Interviewer: How does a nanobody grip strands and loops where charged side chains mingle with aromatic ones and exposed backbone? That is the problem on a TIGR01451-family repeat protein from Salipiger aestuarii, possibly a single domain of it.

The target is: MPTKHDIPDYRHGETLQLSVTLSNDGGPVTSGTVVFRAGQRGQAALVELPLTHAGSGLWTLDANASALAPLTSGAVFGYEIWETASARVFLTGELRVNRSLSVPT

The starting nanobody is: QVQLVESGGGLVQAGGSLRLSCAASGSNFLFIRMGWYRQAPGKQRDFLAVITDTGRANYADSVKGRFTISRDNAKNTAYLQMNSLKVEDTAVYYCAAKLPFTEDPEYWGQGTQVTVSS

Modelled complex:
Amino acid sequence: MPTKHDIPDYRHGETLQLSVTLSNDGGPVTSGTVVFRAGQRGQAALVELPLTHAGSGLWTLDANASALAPLTSGAVFGYEIWETASARVFLTGELRVNRSLSVPT
Amino acid sequence: QVQLVESGGGLVQAGGSLRLSCAASGSNFLFIRMGWYRQAPGKQRDFLAVITDTGRANYADSVKGRFTISRDNAKNTAYLQMNSLKVEDTAVYYCAAKLPFTEDPEYWGQGTQVTVSS
Repeated sequence: MPTKHDIPDYRHGETLQLSVTLSNDGGPVTSGTVVFRAGQRGQAALVELPLTHAGSGLWTLDANASALAPLTSGAVFGYEIWETASARVFLTGELRVNRSLSVPT
Repeated sequence: QVQLVESGGGLVQAGGSLRLSCAASGSNFLFIRMGWYRQAPGKQRDFLAVITDTGRANYADSVKGRFTISRDNAKNTAYLQMNSLKVEDTAVYYCAAKLPFTEDPEYWGQGTQVTVSS
């Protein structure tokens, strides 16, 4: 069962930084292709961004605003962190995209 | 509502082949993964194969080289090609599928019987 973890306050136009520690029955996950995906329920991902292994099962994402631009402000998206070859989902949750306070509308 | 329906099971002689299908009905969804499992009487349900929406497949060691999973995303259908069947492959075969970006558990089909005679 994947771990549920919601991201309640991502501001559109900012960077998104995440760190997760991943493990399986054999210990820390230290290899493979680990990806952040986000989109609407049951639909193809709107964004798909690789994580970087930083050692001992720690994986990081440092996504700039252009990579996240398809996630429109004022909406809630689903997201997952998964390993592509095994099709294992490690984390799942909602990502709430809030409007930047400094952006003219 | 999503429903999975397996087909293609039946009786086959050892050494023969079968192709199972798992069709999804309901709404226009794209499953992040579809997989095949089996359960013989009195045994636990065993993983066989999984395929992602991009076509990457992974297999249990016990079937690697004999079974091939594939999918047709336009039809929301997964397939299991089973070659070189053995009597010990006799089981009920189940399809499972997961929707992305939801807390819904995996969806399961009702199963299809495969019987391999010597």

Designer: Every structure and binding effect here is computed, not measured. Numbering runs sequentially along each chain, without an antibody scheme. Swaps are in the binder, and each candidate faces the parent, the best design so far.

Interviewer: The start has no reliable pose, so no known contacts. Does predicted binding survive p.Ile32Arg in CDR1 with p.Glu103Met in CDR3?

Designer: Yes, the prediction is about level. The pose remains uncertain, and the parent stays.

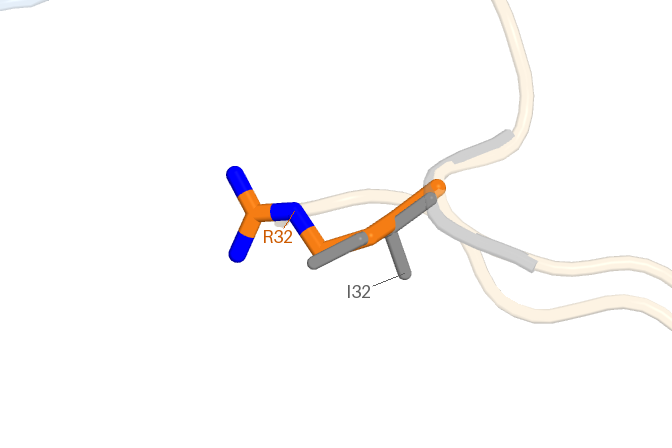
The p.Ile32Arg swap, with old side chain gray and new orange; target residues, blue in close-ups, are too distant to appear. Here and below, any dashes link polar atoms that lie close in one sampled model; the discussion ignores those that don't recur across predictions.

Interviewer: Is a candidate with p.Ile32Pro and CDR3's p.Pro100Ala predicted to bind more tightly?

Designer: No, less tightly, by prediction. Proline may constrain CDR1, but no dependable contacts explain the loss.

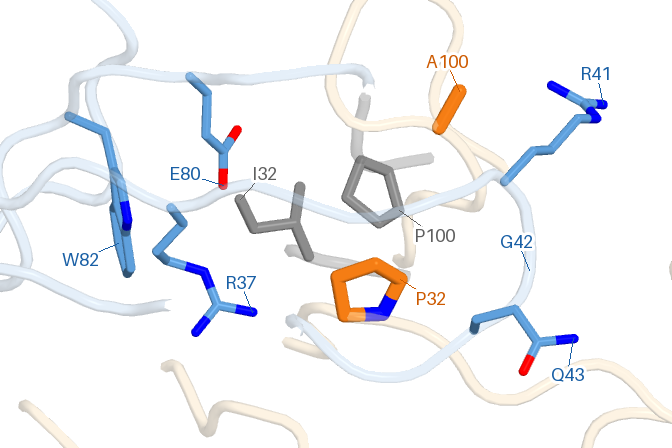
The p.Pro100Ala and p.Ile32Pro swaps, with target Arg37, Arg41, Gly42 and Glu80.

Interviewer: What's the verdict on p.Arg56Asn in CDR2 with p.Phe101Ile in CDR3?

Designer: Unfavourable, with weaker predicted binding. A charge and a ring disappear together, and without a trustworthy pose neither can be blamed.

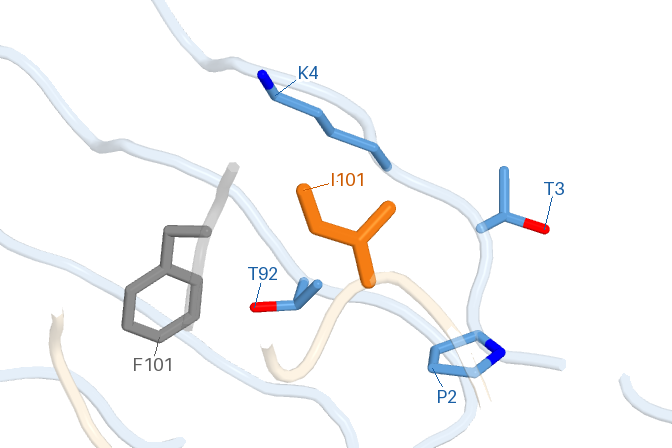
The p.Phe101Ile swap, old binder overlaid on the new pose, with target Pro2, Thr3, Lys4 and Thr92.

Interviewer: Would CDR2's p.Asn58Tyr with CDR3's p.Lys98Arg be expected to raise or lower binding?

Designer: Raise it, most likely, and this becomes the parent. A credible pose emerges, with Tyr58 against target Trp82 and Thr84, and Arg98 against target Val89. The ring plausibly covers surface that asparagine cannot, though either swap could drive the gain.

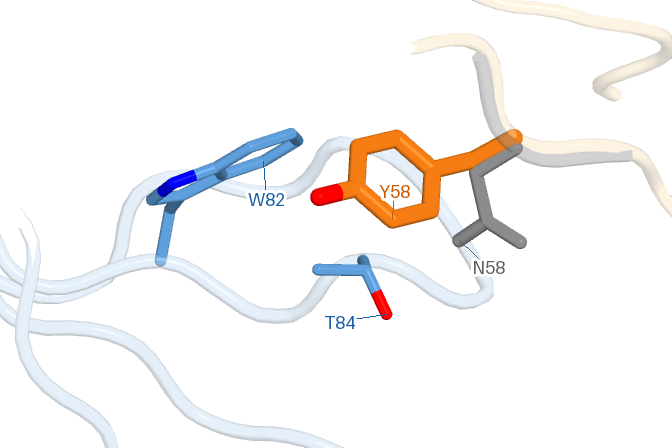
The p.Asn58Tyr swap, old binder overlaid on the new pose, with target Trp82 and Thr84.

Interviewer: CDR2's Asp53 now forms a salt bridge with target Arg37, touches Ala44 and hydrogen-bonds to Ala45's backbone. Does p.Asp53Asn cost us anything?

Designer: Yes, much of the predicted binding, along with the defined pose. Asparagine is similar in size but neutral, so the charge probably matters.

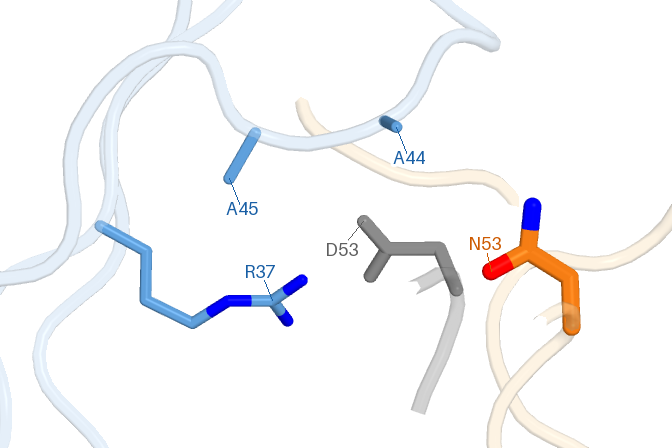
The p.Asp53Asn swap, with target Arg37, Ala44 and Ala45.

Interviewer: CDR1's Phe31 has no consistent target contact, while Arg98 meets target Val89. Does modelled binding survive p.Phe31Ile with p.Arg98Leu?

Designer: No, it weakens sharply in the model, and the pose turns uncertain. Leucine could suit a valine neighbour, so perhaps arginine's charge or reach counts, or Phe31 supports its loop.

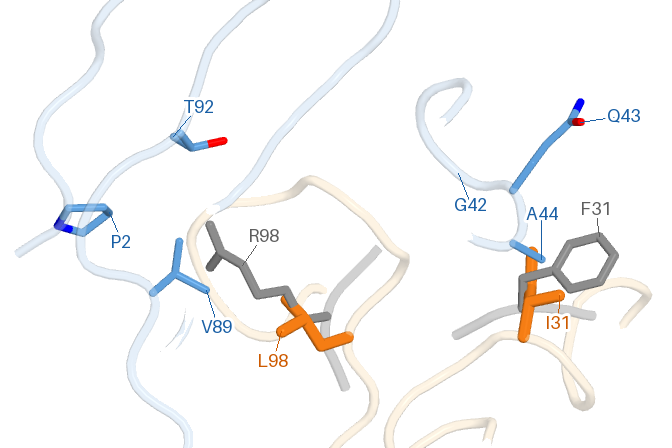
The p.Arg98Leu and p.Phe31Ile swaps, with target Gly42, Gln43, Ala44 and Val89.

Interviewer: Tyr58 rests on target Trp82 and Thr84. Is p.Tyr58His, with the reversion p.Arg98Lys, expected to give tighter binding?

Designer: No, far weaker predicted binding, with no settled pose. A smaller ring plus a retained positive charge apparently cannot replace the parent's pair.

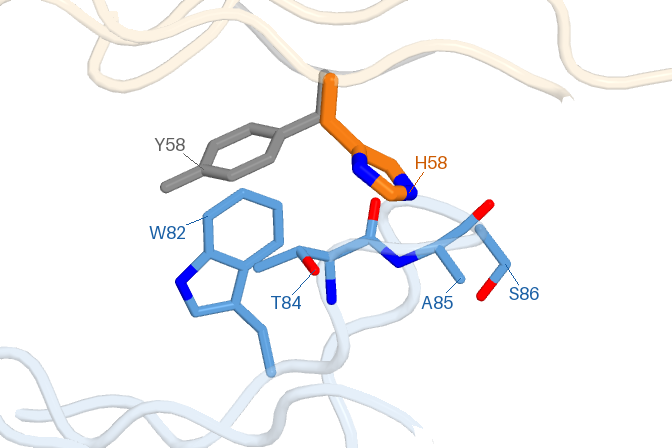
The p.Tyr58His swap, overlaid on the parent's pose, with target Trp82, Thr84, Ala85 and Ser86.

Interviewer: Pro100 lies against target Gly42 and Gln43, with a backbone hydrogen bond to Gly42. What's the verdict on p.Pro100Ile?

Designer: Strongly unfavourable for predicted binding, and the placement becomes unreliable. A bulky, branched side chain may crowd this close approach between loops.

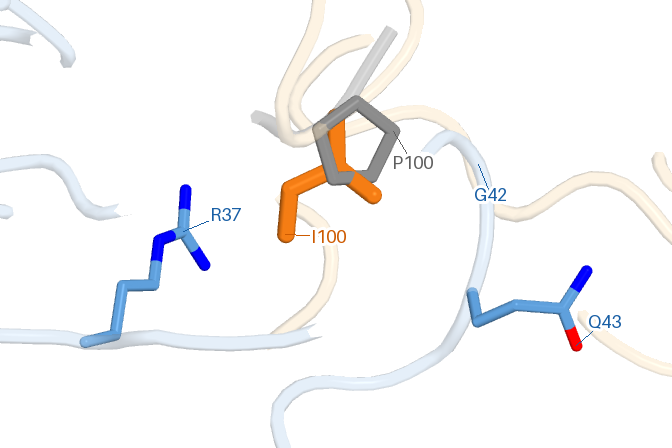
The p.Pro100Ile swap, with target Arg37, Gly42 and Gln43.

Interviewer: Phe101 nestles among target Arg37 to Gln40, Ala45 and Gly78 to Glu80, its backbone bonding to Arg41. Would p.Phe101Trp, with p.Asp53Gly at the salt bridge, be predicted to raise or lower binding?

Designer: Lower it greatly, most likely, leaving no convincing pose. Losing the acid could explain that alone, so tryptophan's fit remains unknown.

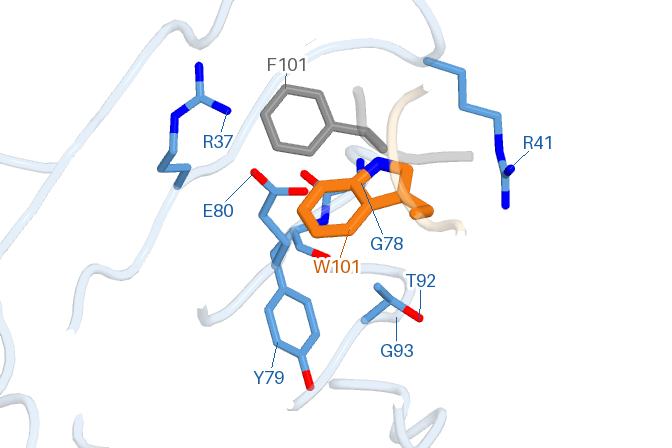
The p.Phe101Trp swap, overlaid on the parent's pose, with target Arg37, Arg41 and Gly78 to Glu80.

Interviewer: Back at the contacts with target Trp82, Thr84 and Val89, does p.Tyr58Ser with p.Arg98Phe cost us anything?

Designer: Yes, predicted binding falls steeply and the pose is unresolved. Serine offers little packing surface and phenylalanine no charge; either could be responsible.

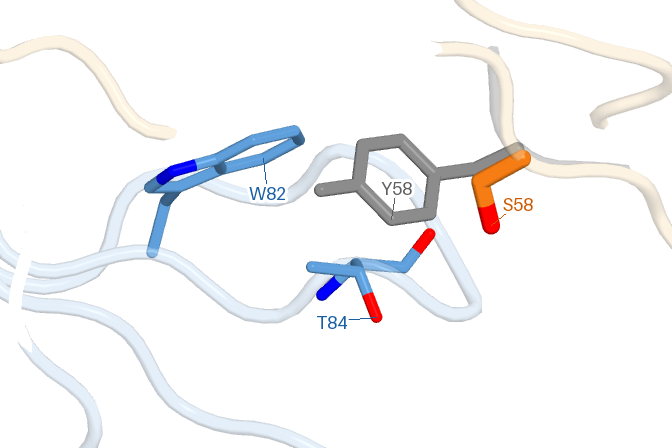
The p.Tyr58Ser swap, overlaid on the parent's pose, with target Trp82 and Thr84.

Interviewer: Take the acid facing target Arg37 and the ring beside target Gly39. Does computed binding survive p.Asp53Glu with p.Phe101Tyr?

Designer: Yes, and the prediction improves greatly, making this the parent. Glu53 keeps aspartate's contacts. Tyr101 keeps the ring's packing and adds hydrogen bonds to the target backbone at Gln43 and Ala45, presumably through its hydroxyl. Binder Arg33 also shifts away from the like-charged target Arg37, giving up target Glu80 and Trp82 for Ala87's backbone. The credit cannot yet be divided.

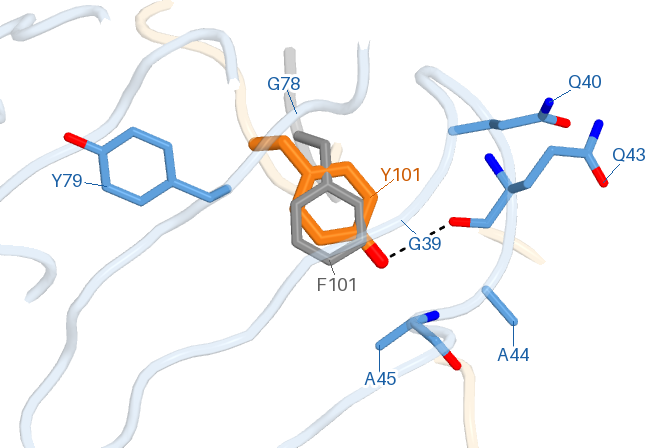
The p.Phe101Tyr swap, with target Gly39, Gln40, Gln43, Ala45 and Gly78.

Interviewer: With Tyr101 making those backbone bonds, is a candidate with p.Tyr101Phe alone predicted to bind more tightly?

Designer: No, less tightly in the model. The ring's packing persists, but the bonds to target Gln43 and Ala45 vanish. That isolates the hydroxyl as useful, probably because it satisfies backbone groups beside the ring.

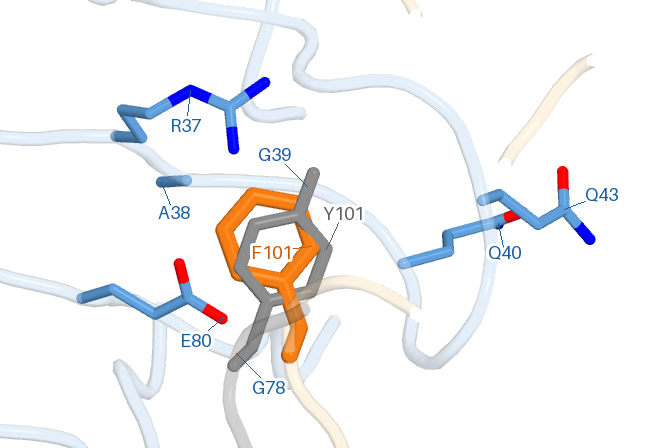
The p.Tyr101Phe swap, with target Arg37 to Gln40, Gln43, Gly78 and Glu80.

Interviewer: What's the verdict on the same p.Tyr101Phe plus p.Glu106Asp, at a CDR3 position with no lasting target contact?

Designer: Unfavourable, with weaker predicted binding. The hydroxyl's bonds are missing again, and Asp106 finds no steady partner to compensate.

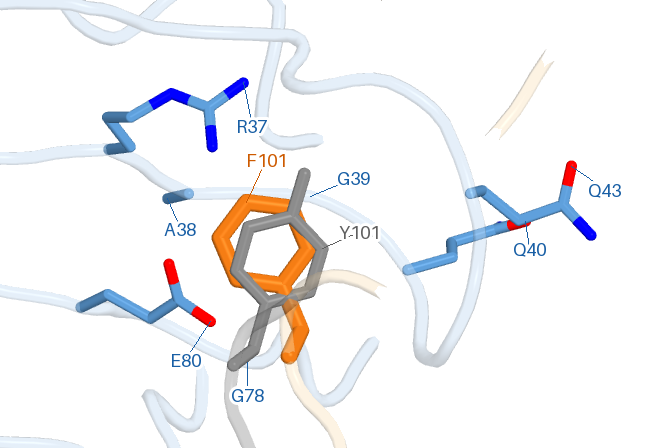
The p.Tyr101Phe swap in this double variant, with target Arg37 to Gln40, Gln43, Gly78 and Glu80.

Interviewer: Glu53 pairs with target Arg37, and Tyr101 sits alongside. Would p.Glu53Met with p.Tyr101Glu be expected to raise or lower binding?

Designer: Lower it substantially, most likely. The modelled binder relocates, with Met53 on target Ile7, Leu16 and Leu18, and Glu101 without a stable contact. Removing both acid and ring probably leaves too little to hold the original site.

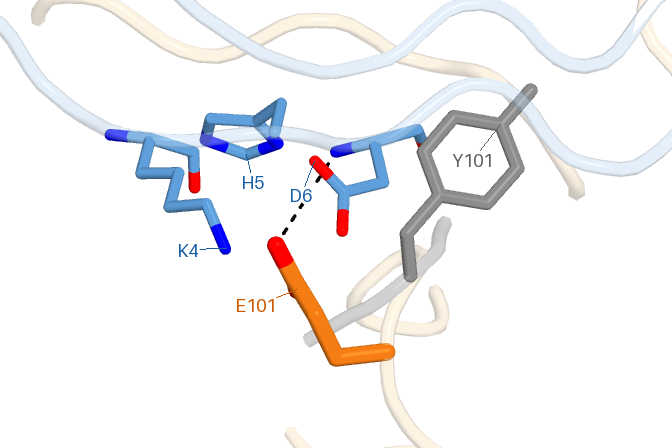
The p.Tyr101Glu swap, old binder overlaid on the new pose, with target Lys4, His5 and Asp6.

Interviewer: In this parent, Pro100 only grazes target Arg37 and Glu80. Does p.Pro100Ser cost us anything?

Designer: No, it gains predicted binding and becomes the parent. Ser100 merely brushes target Arg41, but CDR1 rearranges. Phe31 leaves the target loop, Phe29 meets target Gly42, and Leu30 touches target Ala44 and bonds backbone to backbone with Gly42. A small, flexible, polar residue may let the loops settle. Isoleucine is bulkier, and alanine came only with a second swap in an earlier parent.

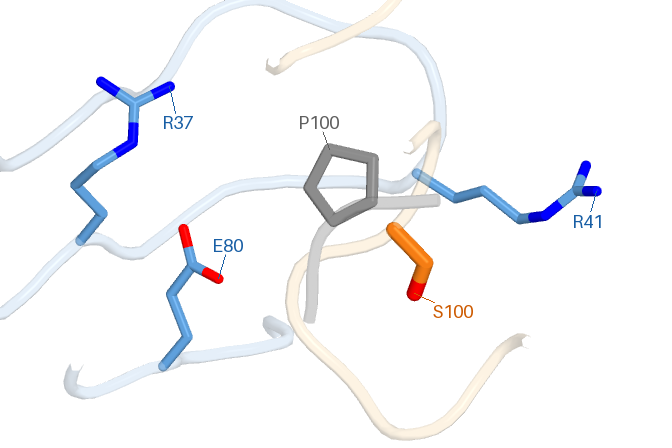
The p.Pro100Ser swap, with target Arg37, Arg41 and Glu80.

Interviewer: Phe29 touches target Gly42, while CDR3's Leu99 lies against target Arg41 and shares a backbone bond with Gly42. Does predicted binding survive p.Phe29Ser with p.Leu99Ile?

Designer: Yes, essentially intact by prediction, and the parent stays. Ile99 preserves leucine's contacts, while Ser29 scarcely reaches target Gly42, suggesting that the ring there is dispensable.

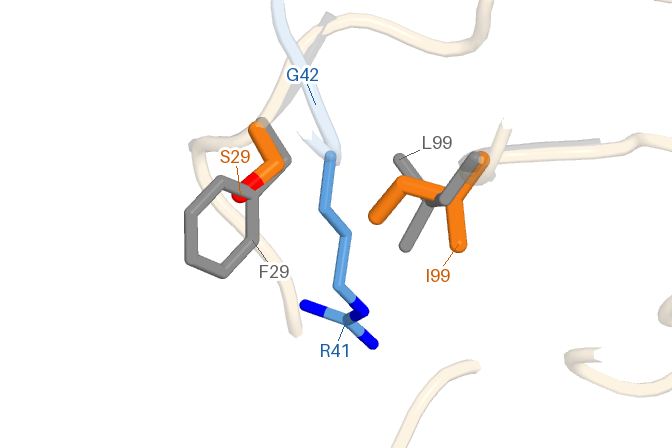
The p.Leu99Ile and p.Phe29Ser swaps, with target Arg41 and Gly42.

Interviewer: Which design is best overall?

Designer: The one carrying p.Asp53Glu, p.Asn58Tyr, p.Lys98Arg, p.Pro100Ser and p.Phe101Tyr. It has a confidently modelled interface and far better predicted binding than the start.

Its sequence is: QVQLVESGGGLVQAGGSLRLSCAASGSNFLFIRMGWYRQAPGKQRDFLAVITETGRAYYADSVKGRFTISRDNAKNTAYLQMNSLKVEDTAVYYCAARLSYTEDPEYWGQGTQVTVSS

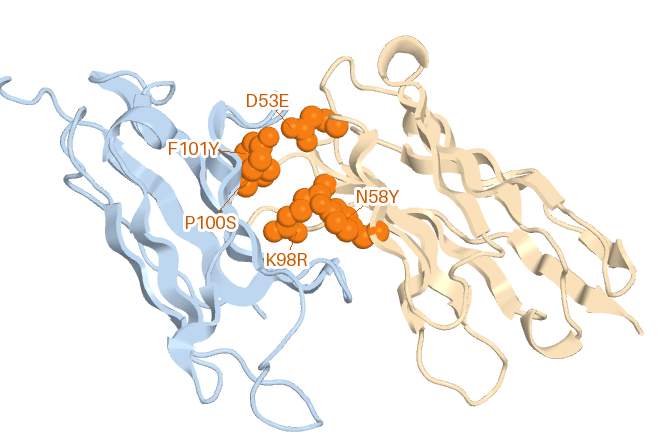
The final complex, target pale blue and binder pale orange, with side chains that differ from the start as orange spheres.

Interviewer: So what does this target want from a binder?

Designer: The predictions favour an acid at binder position 53, facing target Arg37, and tyrosine at 101, packing near target Gly39 and Gly78 while bonding to the backbone of Gln43 and Ala45. They favour Tyr58 on target Trp82 and Thr84 together with Arg98, which finally forms a salt bridge with target Glu80, though those two are never separated cleanly.

Serine is preferred at binder 100, and the backbones of binder 30 and 99 hold target Gly42. Binder Arg33 and Asp104 add salt bridges to target Glu80 and Arg41 respectively, but go untested. The predictions argue against neutralising 53, removing the hydroxyl at 101, placing a bulky branched residue at 100, or replacing the pair at 58 and 98.